Reworking an antibody Fv against clostridial YedF

The surface this antibody covered on YedF, a sulfurtransferase-like selenium metabolism protein from Clostridia, ran from a helix and its neighbouring loop, across exposed strands, to another helix. Greasy patches there sat among charged side chains. The structures and binding effects below may be plausible, but all were computed and none measured.

Target: MVWSDSDSKLFVDMRGCWDIQKIFSVLKDVEEERISHAVAVLDSEGKAGAVADMAKERNLKVKVQKNHPDFYVHIDKIEEEEDLTRLSPELGSEFQQVFVVSSAFLGRGDDELGRLLMEDFLRELSHSEVVPQSVVFINSGVKLLCEESNVLQELMYLEKRKVGVFACEKSLDKYGLRQKLCVGTPIKIYNLVNYLASANKVVTLC

Starting Fv: VH: DVQLQESGPGLVKPSQSLSLTCSVTGYSVTGFTYWNWIRQFPGNKLEWMGYIFYDGTTYYNPSLKNRVSITRDTSKNQFFLKLNSVTAEDTARYYCTRGSTVLDYWGQGTLVTVSA VL: DIVMTQSQKFMSTSVGDRVSITCKASQNVGQHLAWYQQKPGQSPKLLIYSAGFHYTGVPDRFTGSGSGTDFTLTINNMKSEDLADYFCQQGREDTLTFGAGTKLELK

Backbone model:
Amino acid sequence: MVWSDSDSKLFVDMRGCWDIQKIFSVLKDVEEERISHAVAVLDSEGKAGAVADMAKERNLKVKVQKNHPDFYVHIDKIEEEEDLTRLSPELGSEFQQVFVVSSAFLGRGDDELGRLLMEDFLRELSHSEVVPQSVVFINSGVKLLCEESNVLQELMYLEKRKVGVFACEKSLDKYGLRQKLCVGTPIKIYNLVNYLASANKVVTLC
Amino acid sequence: DVQLQESGPGLVKPSQSLSLTCSVTGYSVTGFTYWNWIRQFPGNKLEWMGYIFYDGTTYYNPSLKNRVSITRDTSKNQFFLKLNSVTAEDTARYYCTRGSTVLDYWGQGTLVTVSA
Amino acid sequence: DIVMTQSQKFMSTSVGDRVSITCKASQNVGQHLAWYQQKPGQSPKLLIYSAGFHYTGVPDRFTGSGSGTDFTLTINNMKSEDLADYFCQQGREDTLTFGAGTKLELK
């Protein structure tokens, strides 16, 4: 199973339904570290601001992201290291989650099913309310970014939402696909290694 | 390899419209990417003017949105800039580029002077 | 608009030097920061994207660093072909904005 790191996150859709008790429950779960990250989706700036204020009153890290017509309120526990060091606001406290697509297939077993599952996963990801900071493609995974791929529109949509889309340069070269890359930007292996090593969470899709 | 080339009149009179063409080779203008116009003023300041997305939708710099339009001709593999009601302050070198958050291919640029 | 500030308009340097060019964003841009090199009479060329990733063909002597609001482009072992204007650019928003540029000159 390739989704092993997502069970500590919570996505809460409050559009059309303002449920203060659910909000308090979510904030308590983050505060008590039962979940590592929560995202509340709201249909007005005023409601998003209210949720943000409630999170701040509990000493939680909050970021409000406007994605018209909706508002996404990201809620995290403030890490003790950041508190103790008289925190520099240098980084804006962004959580860096990276997905690694390591092949054109999702899962081992039936190759046709594996291909279909990977395509379906990327299609669903492209419409997901919660997305990683970037998606990195290596090995046969780089084929999904190239001519003849069935998911190019979906991957372009991720890029339009400011999700980084990166293709391992060495993989492109090995497959002779450098000139056929349609979506994303080549990434050198040493940048890839440093990037994954510094990420907050890495999800590998095998 | 992807190549972009700007073309158009180098001299435009004030109050008229500036029209430029970007000819693209090595990649389809309907390919999965963004096509941008950037200008560089005397003194080197760079300004992003807008893009046309692969699906034909456009987004313009808010500072220019009432004067600028970007279109394309998919049969000629070209995209175009139109800037209305120009003044001397629109004198710049105009570039067409490819990319979304970063601009990986640039044309050579074409100088446009707005002068009576 | 996100304002990108390059406080050093000119920098005098010598071949072999280590040179650092700074760029500051008025708002948090995360890692969405690119560096461009422009030689006289040429168009800008992408050097660094996502704050520290090398674009194709960029020499290892160029390094990008930083995140959020403060970014640095460093050239180790400066070569004469590196004499150029250098621009930072944020891509956090659809409206792209550039720094005013830093020109490297020989002493």
């Amino acid at each position: 199973m390739v989704w092993s790191d997502s069970d500590s996150k919570l996505f809460v859709d409050m559009r059309g339904c303002w449920d203060i008790q659910k909000i308090f429950s979510v904030l308590k779960d983050v505060e008590e570290e039962r979940i590592s990250h929560a995202v509340a989706v709201l249909d007005s700036e005023g409601k998003a601001g209210a949720v943000a204020d409630m999170a701040k009153e509990r000493n939680l890290k909050v970021k409000v992201q406007k994605n018209h017509p909706d508002f996404y309120v990201h809620i995290d526990k403030i890490e003790e290291e950041e508190d103790l060091t008289r925190l520099s606001p240098e980084l804006g406290s962004e959580f860096q989650q990276v997905f690694v697509v390591s092949s054109a297939f999702l899962g081992r077993g039936d190759d046709e099913l594996g291909r279909l599952l990977m395509e379906d996963f990327l299609r669903e990801l492209s419409h997901s309310e919660v997305v990683p900071q970037s998606v990195v493609f290596i090995n046969s995974g780089v084929k999904l970014l190239c001519e003849e791929s069935n998911v190019l529109q979906e991957l372009m949509y991720l890029e339009k939402r400011k999700v980084g889309v990166f293709a391992c340069e060495k993989s492109l070269d090995k497959y002779g696909l450098r000139q056929k890359l349609c979506v994303g930007t080549p990434i050198k292996i040493y940048n890839l290694v440093n990037y994954l090593a510094s990420a907050n969470k890495v999800v590998t899709l095998c | 390899d992807v190549q972009l080339q700007e073309s158009g009149p180098g001299l435009v009179k004030p109050s008229q419209s500036l029209s430029l063409t970007c000819s693209v080779t090595g990649y389809s203008v309907t390919g999965f990417t963004y096509w941008n116009w950037i200008r560089q003023f005397p003194g080197n300041k760079l300004e992003w003017m807008g893009y046309i997305f692969y699906d034909g939708t456009t987004y313009y710099n808010p500072s220019l949105k009432n004067r600028v339009s970007i279109t394309r001709d998919t049969s000629k593999n070209q995209f175009f800039l139109k800037l209305n009601s120009v003044t001397a302050e629109d004198t710049a070198r105009y570039y067409c580029t490819r990319g979304s958050t970063v601009l990986d291919y640039w044309g050579q640029g074409t100088l446009v002077t707005v002068s009576a | 608009d996100i304002v990108m500030t390059q406080s050093q308009k000119f920098m005098s340097t010598s071949v072999g030097d280590r040179v650092s060019i700074t760029c500051k964003a008025s708002q948090n841009v995360g890692q969405h920061l690119a560096w461009y090199q422009q030689k006289p009479g040429q168009s800008p060329k992408l050097l660094i994207y996502s704050a520290g990733f090398h674009y194709t063909g960029v020499p290892d002597r160029f390094t990008g660093s930083g995140s959020g609001t403060d970014f640095t482009l460093t050239i180790n072992n400066m070569k004469s072909e590196d004499l150029a204007d250098y621009f930072c650019q944020q891509g956090r928003e659809d409206t792209l904005t550039f720094g005013a540029g830093t020109k490297l000159e020989l002493k």

H: and L: mark the antibody's heavy and light chains, each numbered sequentially, and unprefixed residues belong to YedF. Each step was built on the baseline, meaning the best design so far.

Step 1 was H:Phe32→Val + H:Thr57→Glu + L:His54→Asp. In CDR-H1, H:Phe32 lay against Leu152 and Met156, while H:Thr57 in CDR-H2 had no lasting contact. L:His54 in CDR-L2 rested on Lys188 and Tyr190 and hydrogen-bonded to Tyr190 and Asn191. From what the model said, the trio likely enhanced binding, so it became the baseline. Valine kept the hydrophobic contacts, H:Glu57 paired with Lys160, and L:Asp54 added a salt bridge to Lys188 while still bonding to Tyr190 and Asn191. Giving those lysines acidic partners plausibly helped.

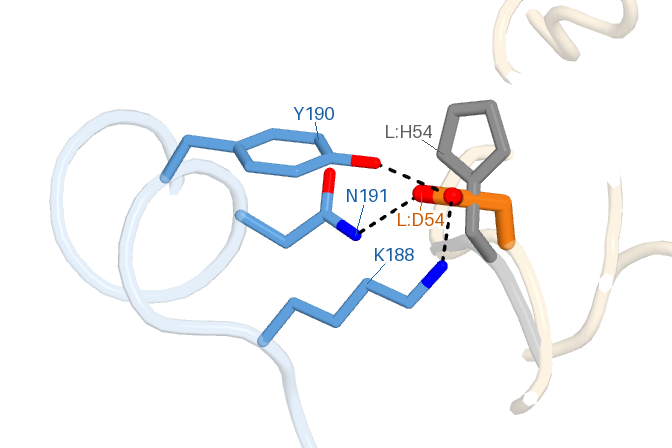
L:His54→Asp beside Lys188, Tyr190 and Asn191, with the old side chain gray, the new one orange and target residues blue. Dashes in these pictures mark polar contacts in a single prediction; the text follows the consensus of the predictions, so the two can differ.

Step 2 tried H:Thr101→Ile + H:Val102→Arg + L:Tyr55→His. In CDR-H3, H:Thr101 leaned on Lys162 and H:Val102 grazed Thr185. L:Tyr55 covered Thr185 and made a backbone hydrogen bond to Lys188. Afterwards, predicted affinity fell far below the baseline. The complex could not be modelled reliably, though an arginine so near Lys162 may have been unwelcome.

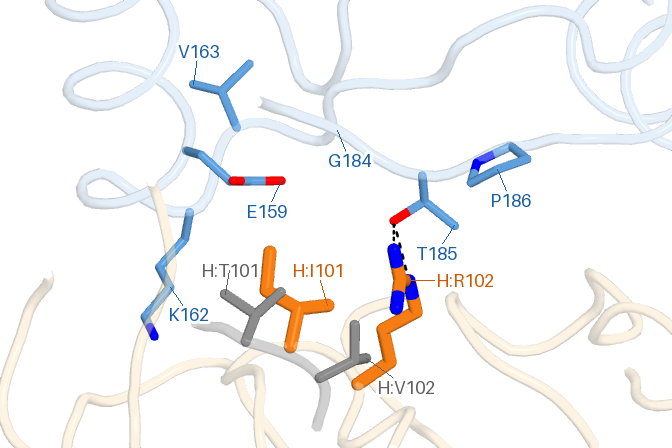
H:Val102→Arg and H:Thr101→Ile near Glu159, Lys162 and Thr185.

Step 3 rewrote part of CDR-L2 with L:Gly52→Gln + L:Phe53→Glu + L:Asp54→Ile. The glycine only brushed Asn191, L:Phe53 nestled among Phe166, Ile187, Asn191 and Tyr195, and L:Asp54 held Lys188. With these changes, recognition was expected to deteriorate sharply. No trustworthy pose emerged. Putting a charge on a largely hydrophobic patch while removing a lysine's partner probably mismatched both sites.

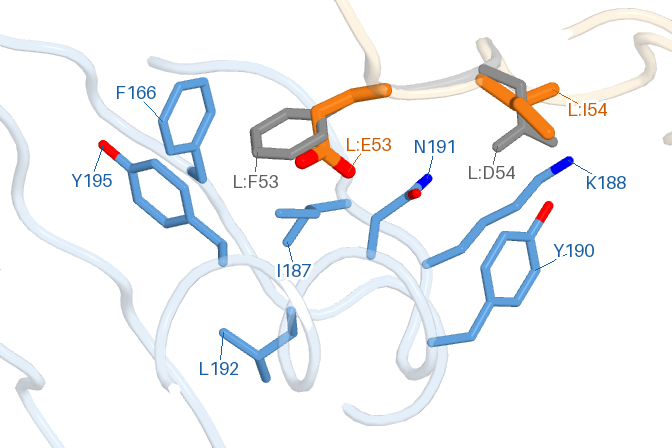
L:Phe53→Glu and L:Asp54→Ile overlaid on the baseline pose, near Phe166, Ile187, Lys188 and Tyr195.

Step 4 combined L:Phe53→Leu + L:Asp54→Gln + L:Arg92→Lys + L:Glu93→Asp. It replaced the same ring and salt bridge, plus CDR-L3 residues that skimmed Lys162. The model indicated much weaker binding and gave no dependable placement. Leucine is hydrophobic but lacks a flat aromatic face, and glutamine has no charge, so either could have been responsible.

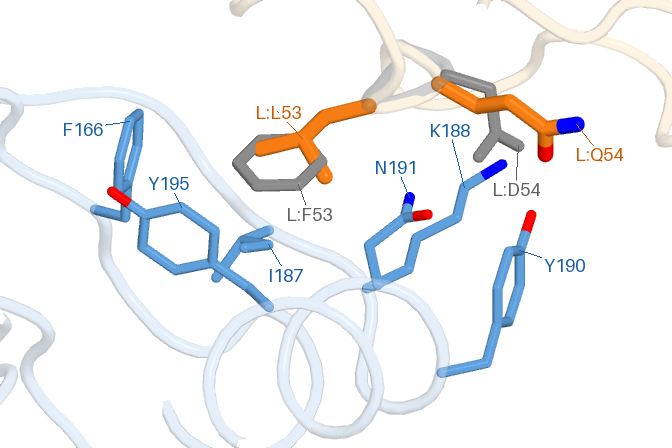
L:Phe53→Leu and L:Asp54→Gln overlaid on the baseline pose, near Phe166, Lys188, Tyr190 and Tyr195.

Step 5 was L:Gly52→Arg + L:Phe53→Tyr, changing the glycine at the edge of Asn191 and the ring on the Phe166 patch. The binder showed a predicted loss in affinity relative to the baseline. The pose shifted, arginine found no steady partner, and tyrosine kept Asn191 and Tyr195 but left Phe166 and Ile187. Its hydroxyl may have fitted poorly there, although the arginine could also have moved the loop.

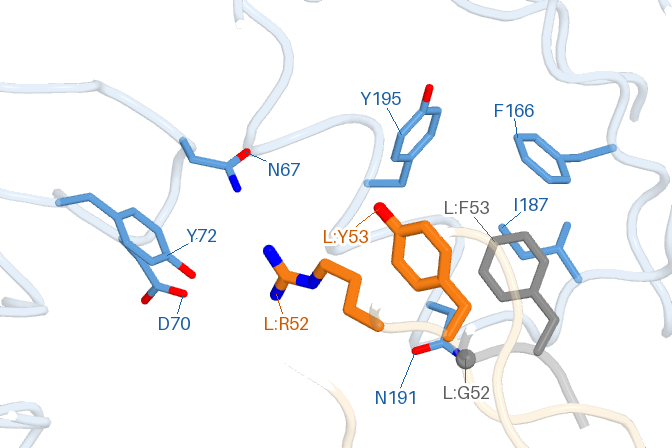
L:Phe53→Tyr and L:Gly52→Arg with Phe166, Ile187, Asn191 and Tyr195.

Step 6 made H:Phe53→Trp + H:Tyr54→Asn + H:Thr101→Tyr + L:Phe53→Val. The heavy-chain residues had touched Met156 and Lys160, Gln153, and Lys162 respectively, and L:Phe53 occupied its usual patch. Recognition was predicted to suffer badly, and the binding mode became uncertain. Valine was probably too short to span from Phe166 to Tyr195, but the bulkier heavy-chain rings were also suspects.

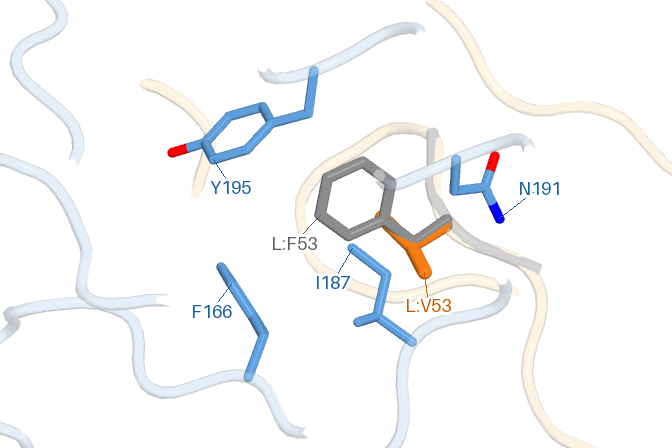
L:Phe53→Val overlaid on the baseline pose, among Phe166, Ile187, Asn191 and Tyr195.

Step 7 brought H:Tyr34→Phe + L:Asn28→Tyr + L:Phe53→Tyr + L:Asp54→Asn. H:Tyr34 sat on Met156, L:Asn28 in CDR-L1 lightly touched Glu90, Ser93 and Glu94, and the CDR-L2 pair held the Phe166 patch and Lys188. By the model's account, binding likely diminished greatly, with no credible pose. Asparagine resembles aspartate without the charge, so losing the salt bridge may have compounded the effect of the tyrosine next door.

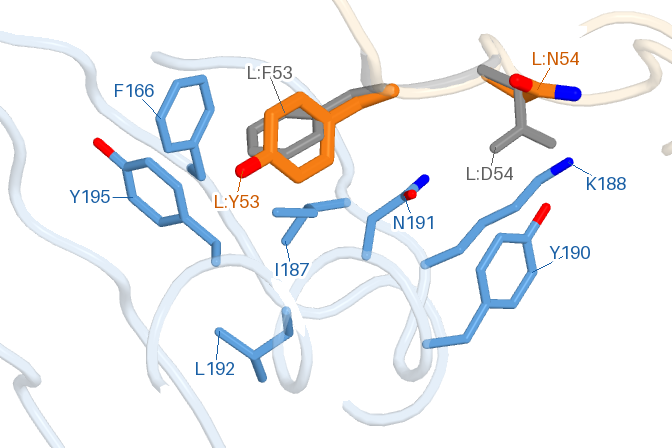
L:Phe53→Tyr and L:Asp54→Asn overlaid on the baseline pose, near Phe166, Ile187, Lys188 and Asn191.

Step 8 returned to CDR-H3 with H:Ser100→Leu + H:Val102→His. These small residues hardly reached Glu159 and Thr185, respectively. The binder gained predicted affinity and took over as the baseline. Leucine lay along Glu159 and Lys160, whose side chains have hydrocarbon stems, and histidine both contacted and hydrogen-bonded to Thr185. Filling those gaps apparently outweighed a lost bond from H:Asp1 to Gln179.

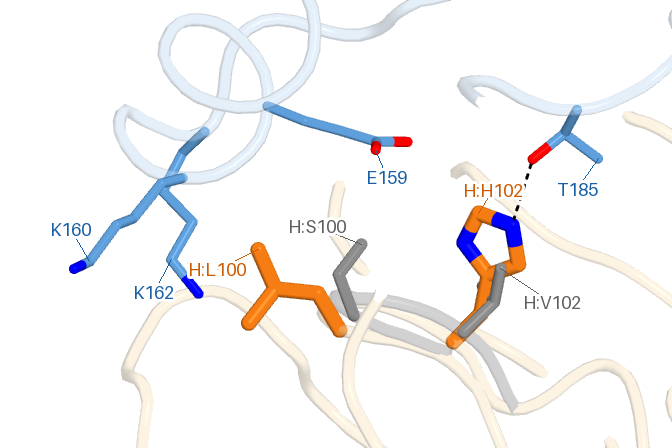
H:Ser100→Leu and H:Val102→His beside Glu159, Lys160, Lys162 and Thr185.

Step 9 paired H:Tyr54→Leu + L:Phe53→Gln. The tyrosine had leaned on and hydrogen-bonded to Gln153, and the phenylalanine covered Phe166 and Ile187. Recognition was expected to worsen severely. The model found no convincing arrangement, perhaps because a flexible polar amide was a poor substitute for a ring on that patch.

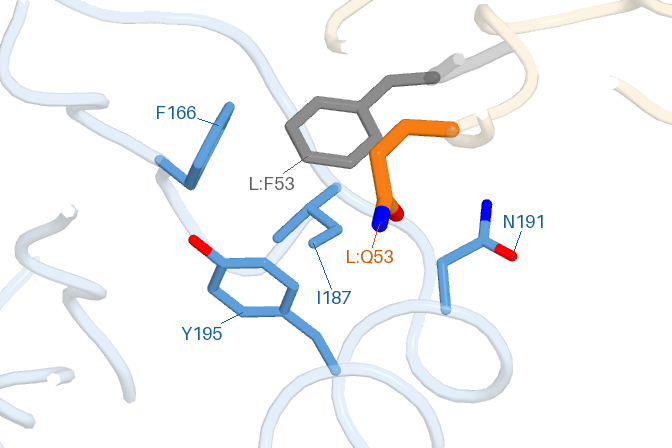
L:Phe53→Gln among Phe166, Ile187, Asn191 and Tyr195.

Step 10 was H:Tyr27→Gln + L:Asp54→Met. H:Tyr27 in CDR-H1 rested on Cys182 and bonded to its backbone, while L:Asp54 engaged Lys188, Tyr190 and Asn191. According to the model, the pair likely weakened binding. Glutamine lost hold of the target. Methionine still touched Lys188 and bonded to Asn191 through the backbone, but the salt bridge and the Tyr190 bond were gone, suggesting that bulk could not replace those polar links.

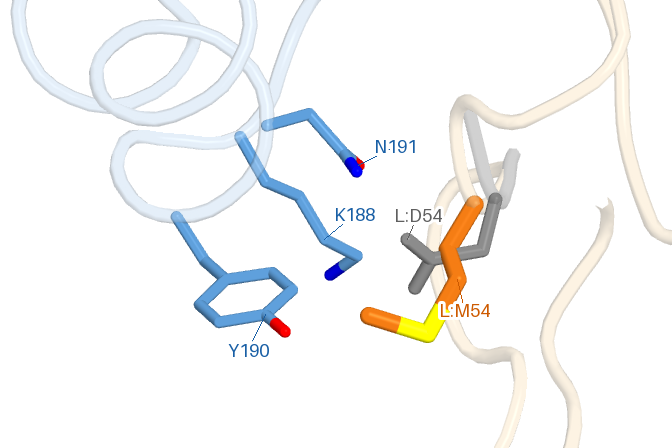
L:Asp54→Met beside Lys188, Tyr190 and Asn191.

Step 11 tried H:Val32→Phe + L:Tyr49→Gly + L:Gly91→Asp. The valine touched Leu152, Met156 and Val183. L:Tyr49, a framework residue, covered Phe166 and Thr185 and bonded to the Pro186 backbone, and L:Gly91 made a backbone bond to Lys162. Computed affinity dropped far below the baseline. The restored phenylalanine still met Leu152 and Met156, and aspartate kept the backbone bond, but L:Gly49 contacted nothing. Stripping that tyrosine from the strands seemed the likeliest cause.

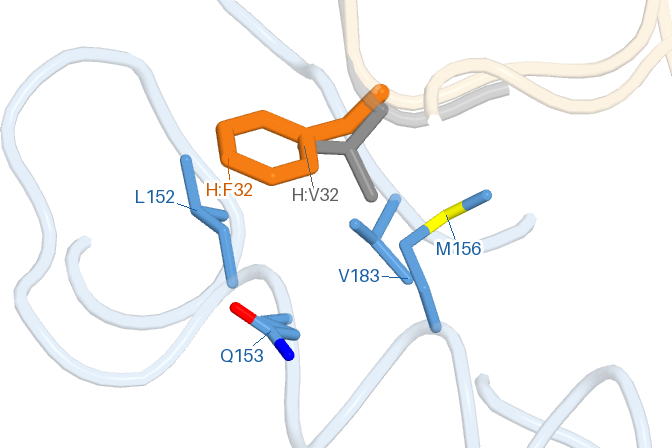
H:Val32→Phe near Leu152, Gln153, Met156 and Val183.

Step 12 introduced H:Thr101→Asn + L:Gly52→Met, at positions then making only glancing contact with Lys162 and Asn191, respectively. Recognition was predicted to improve, and both were carried forward. Asparagine hydrogen-bonded to Lys162 and the Glu159 backbone, methionine settled on Tyr195, and the H:Asp1 bond to Gln179 returned. An amide can both donate and accept hydrogen bonds, which probably suited this helix end, while methionine extended the hydrophobic cover.

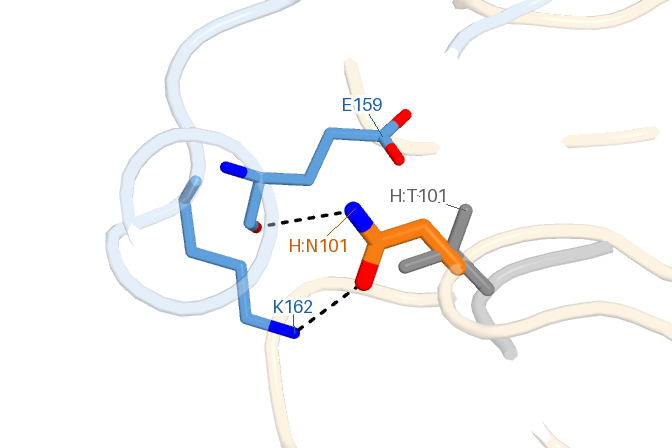
H:Thr101→Asn beside Glu159 and Lys162.

Step 13 was H:Tyr34→Leu + L:Met52→Tyr + L:Thr56→Asp. The outgoing residues had touched Met156, touched Tyr195, and hydrogen-bonded to Glu169 and Arg178, in that order. From what the model said, binding likely diminished. Leucine lost Met156 and tyrosine merely grazed Asn191. Aspartate formed a salt bridge with Arg178 but sat close to Glu169, so a neutral hydroxyl may have served this mixed-charge spot better.

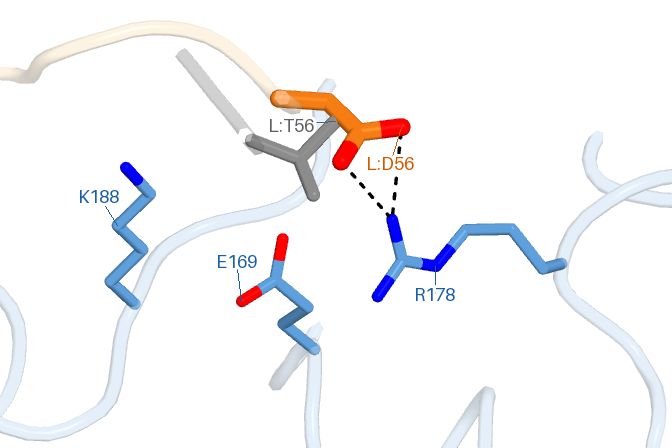
L:Thr56→Asp near Glu169, Arg178 and Lys188.

Step 14 combined H:Thr33→Asn + L:His32→Asn + L:Arg92→Gln + L:Glu93→Ser. H:Thr33 brushed Met156 and Cys182, L:His32 and L:Arg92 hydrogen-bonded to Lys162, and L:Glu93 just reached it. Predicted affinity was roughly level with the baseline, which stayed. The bonds from those positions to Lys162 disappeared, L:Gln92 met Leu91, and H:Asn33 and L:Ser93 remained marginal. This light-chain edge seemed fairly tolerant.

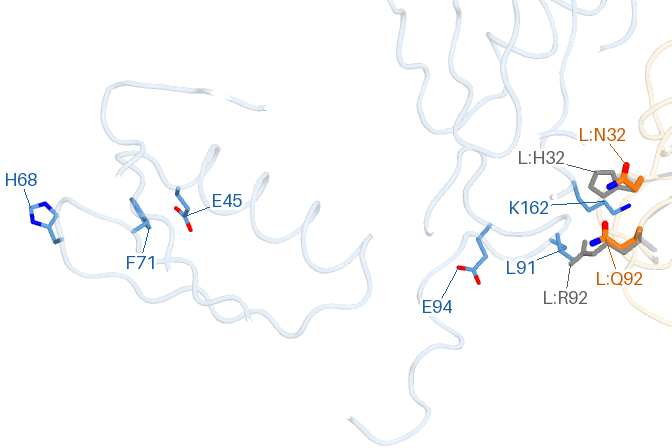
L:Arg92→Gln and L:His32→Asn near Leu91, Glu94 and Lys162.

Step 15 tested L:Gly30→Asn + L:Glu93→Ser. The glycine had no regular contact, and the glutamate skimmed Lys162. Recognition was expected to continue essentially unaltered, so neither was kept. Neither new side chain gripped the target. Heavy-chain contacts appeared at Lys28 and Glu31 while L:Asp94 lost its salt bridge to Lys160, changes that may have cancelled out.

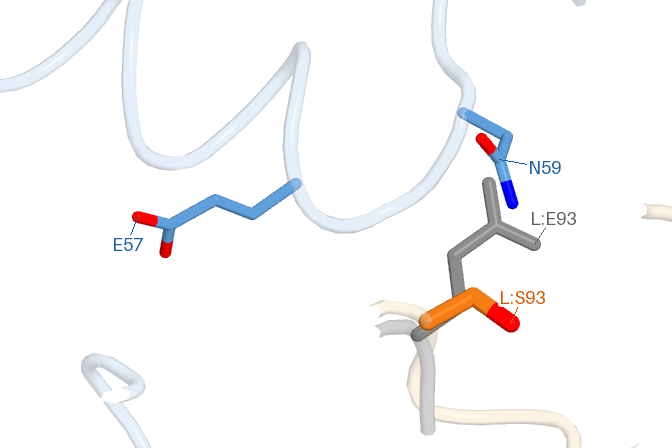
L:Glu93→Ser near Glu57 and Asn59, with the earlier binder overlaid on the new pose.

Step 16 made H:Leu100→Gln + L:Phe53→Thr + L:Arg92→Tyr. The leucine lay on Glu159 and Lys160, the phenylalanine on the Phe166 patch, and the arginine made a backbone bond to Lys162. The model suggested a steep loss of binding and could not place the antibody with confidence. Making both hydrophobic contacts polar was the probable reason.

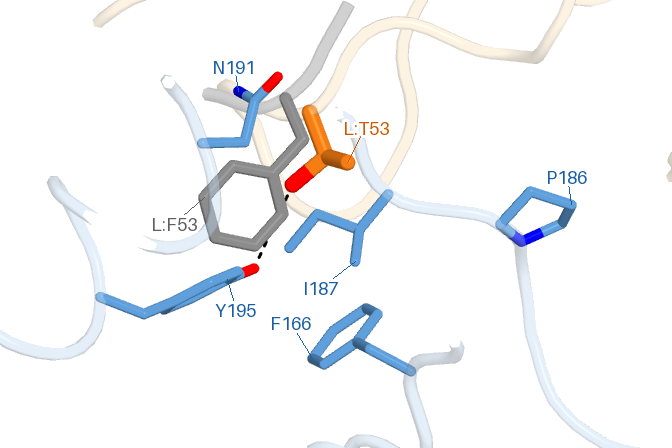
L:Phe53→Thr among Phe166, Pro186, Ile187, Asn191 and Tyr195.

Step 17 was H:Thr33→Asn + H:Phe53→Ser + H:Tyr59→Asp + L:Gly30→Asn. H:Thr33 grazed Met156 and Cys182, H:Phe53 rested on Met156, and the others had no stable contacts. The binder showed a predicted gain in affinity and became the baseline. H:Asn33 bonded to the Cys182 backbone and L:Gln31 reached Gln133, while L:Asn30 brushed Ser93 and H:Ser53 and H:Asp59 stayed unengaged. Both asparagines had appeared in neutral steps, and H:Asn33 made no such bond then, so the contacts explained this gain only partly.

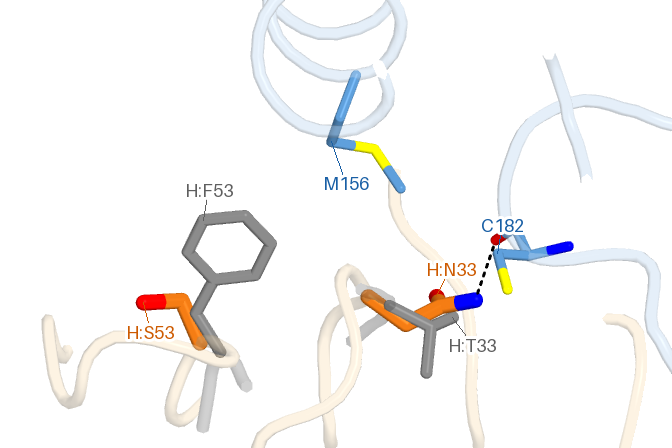
H:Thr33→Asn and H:Phe53→Ser near Met156 and Cys182.

That design, carrying steps 1, 8, 12 and 17, was the best overall. Its interface was modelled with confidence, and its predicted binding was far better than that of the starting Fv.

Final Fv: VH: DVQLQESGPGLVKPSQSLSLTCSVTGYSVTGVNYWNWIRQFPGNKLEWMGYISYDGETDYNPSLKNRVSITRDTSKNQFFLKLNSVTAEDTARYYCTRGLNHLDYWGQGTLVTVSA VL: DIVMTQSQKFMSTSVGDRVSITCKASQNVNQHLAWYQQKPGQSPKLLIYSAMFDYTGVPDRFTGSGSGTDFTLTINNMKSEDLADYFCQQGREDTLTFGAGTKLELK

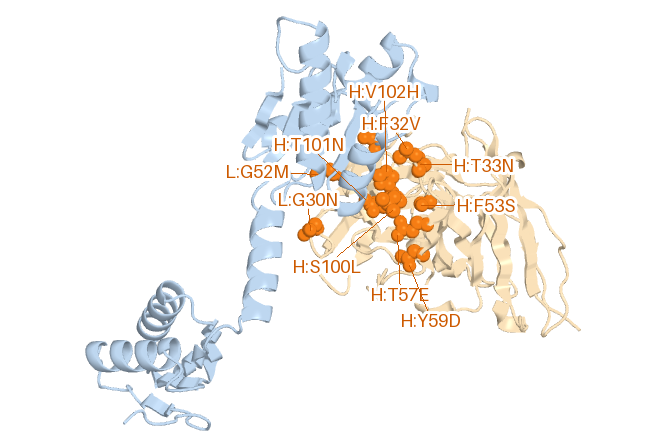
The final complex, with the target pale blue, the binder pale orange and side chains differing from the start as orange spheres.

The predictions favored an interface centred on CDR-L2, with L:Phe53 on the Phe166, Ile187 and Tyr195 patch, flanked by aromatic L:Tyr49 and flexible, hydrophobic L:Met52. Beside these, they favored acidic L:Asp54 for Lys188 and neutral L:Thr56 between Glu169 and Arg178. On the heavy chain, they preferred hydrophobic H:Val32 and aromatic H:Tyr34 around Met156, H:Tyr27 and H:Asn33 at Cys182, H:Leu100 along Glu159 and Lys160, and hydrogen-bonding H:Asn101 and H:His102 facing Lys162 and Thr185.

They disfavored every variant that replaced L:Phe53, even with tyrosine or leucine, and those that removed the charge of L:Asp54, stripped L:Tyr49 or put an acid beside Glu169. Since substitutions always came in groups, the repeated pattern at L:Phe53 and L:Asp54 was firmer evidence than any single step.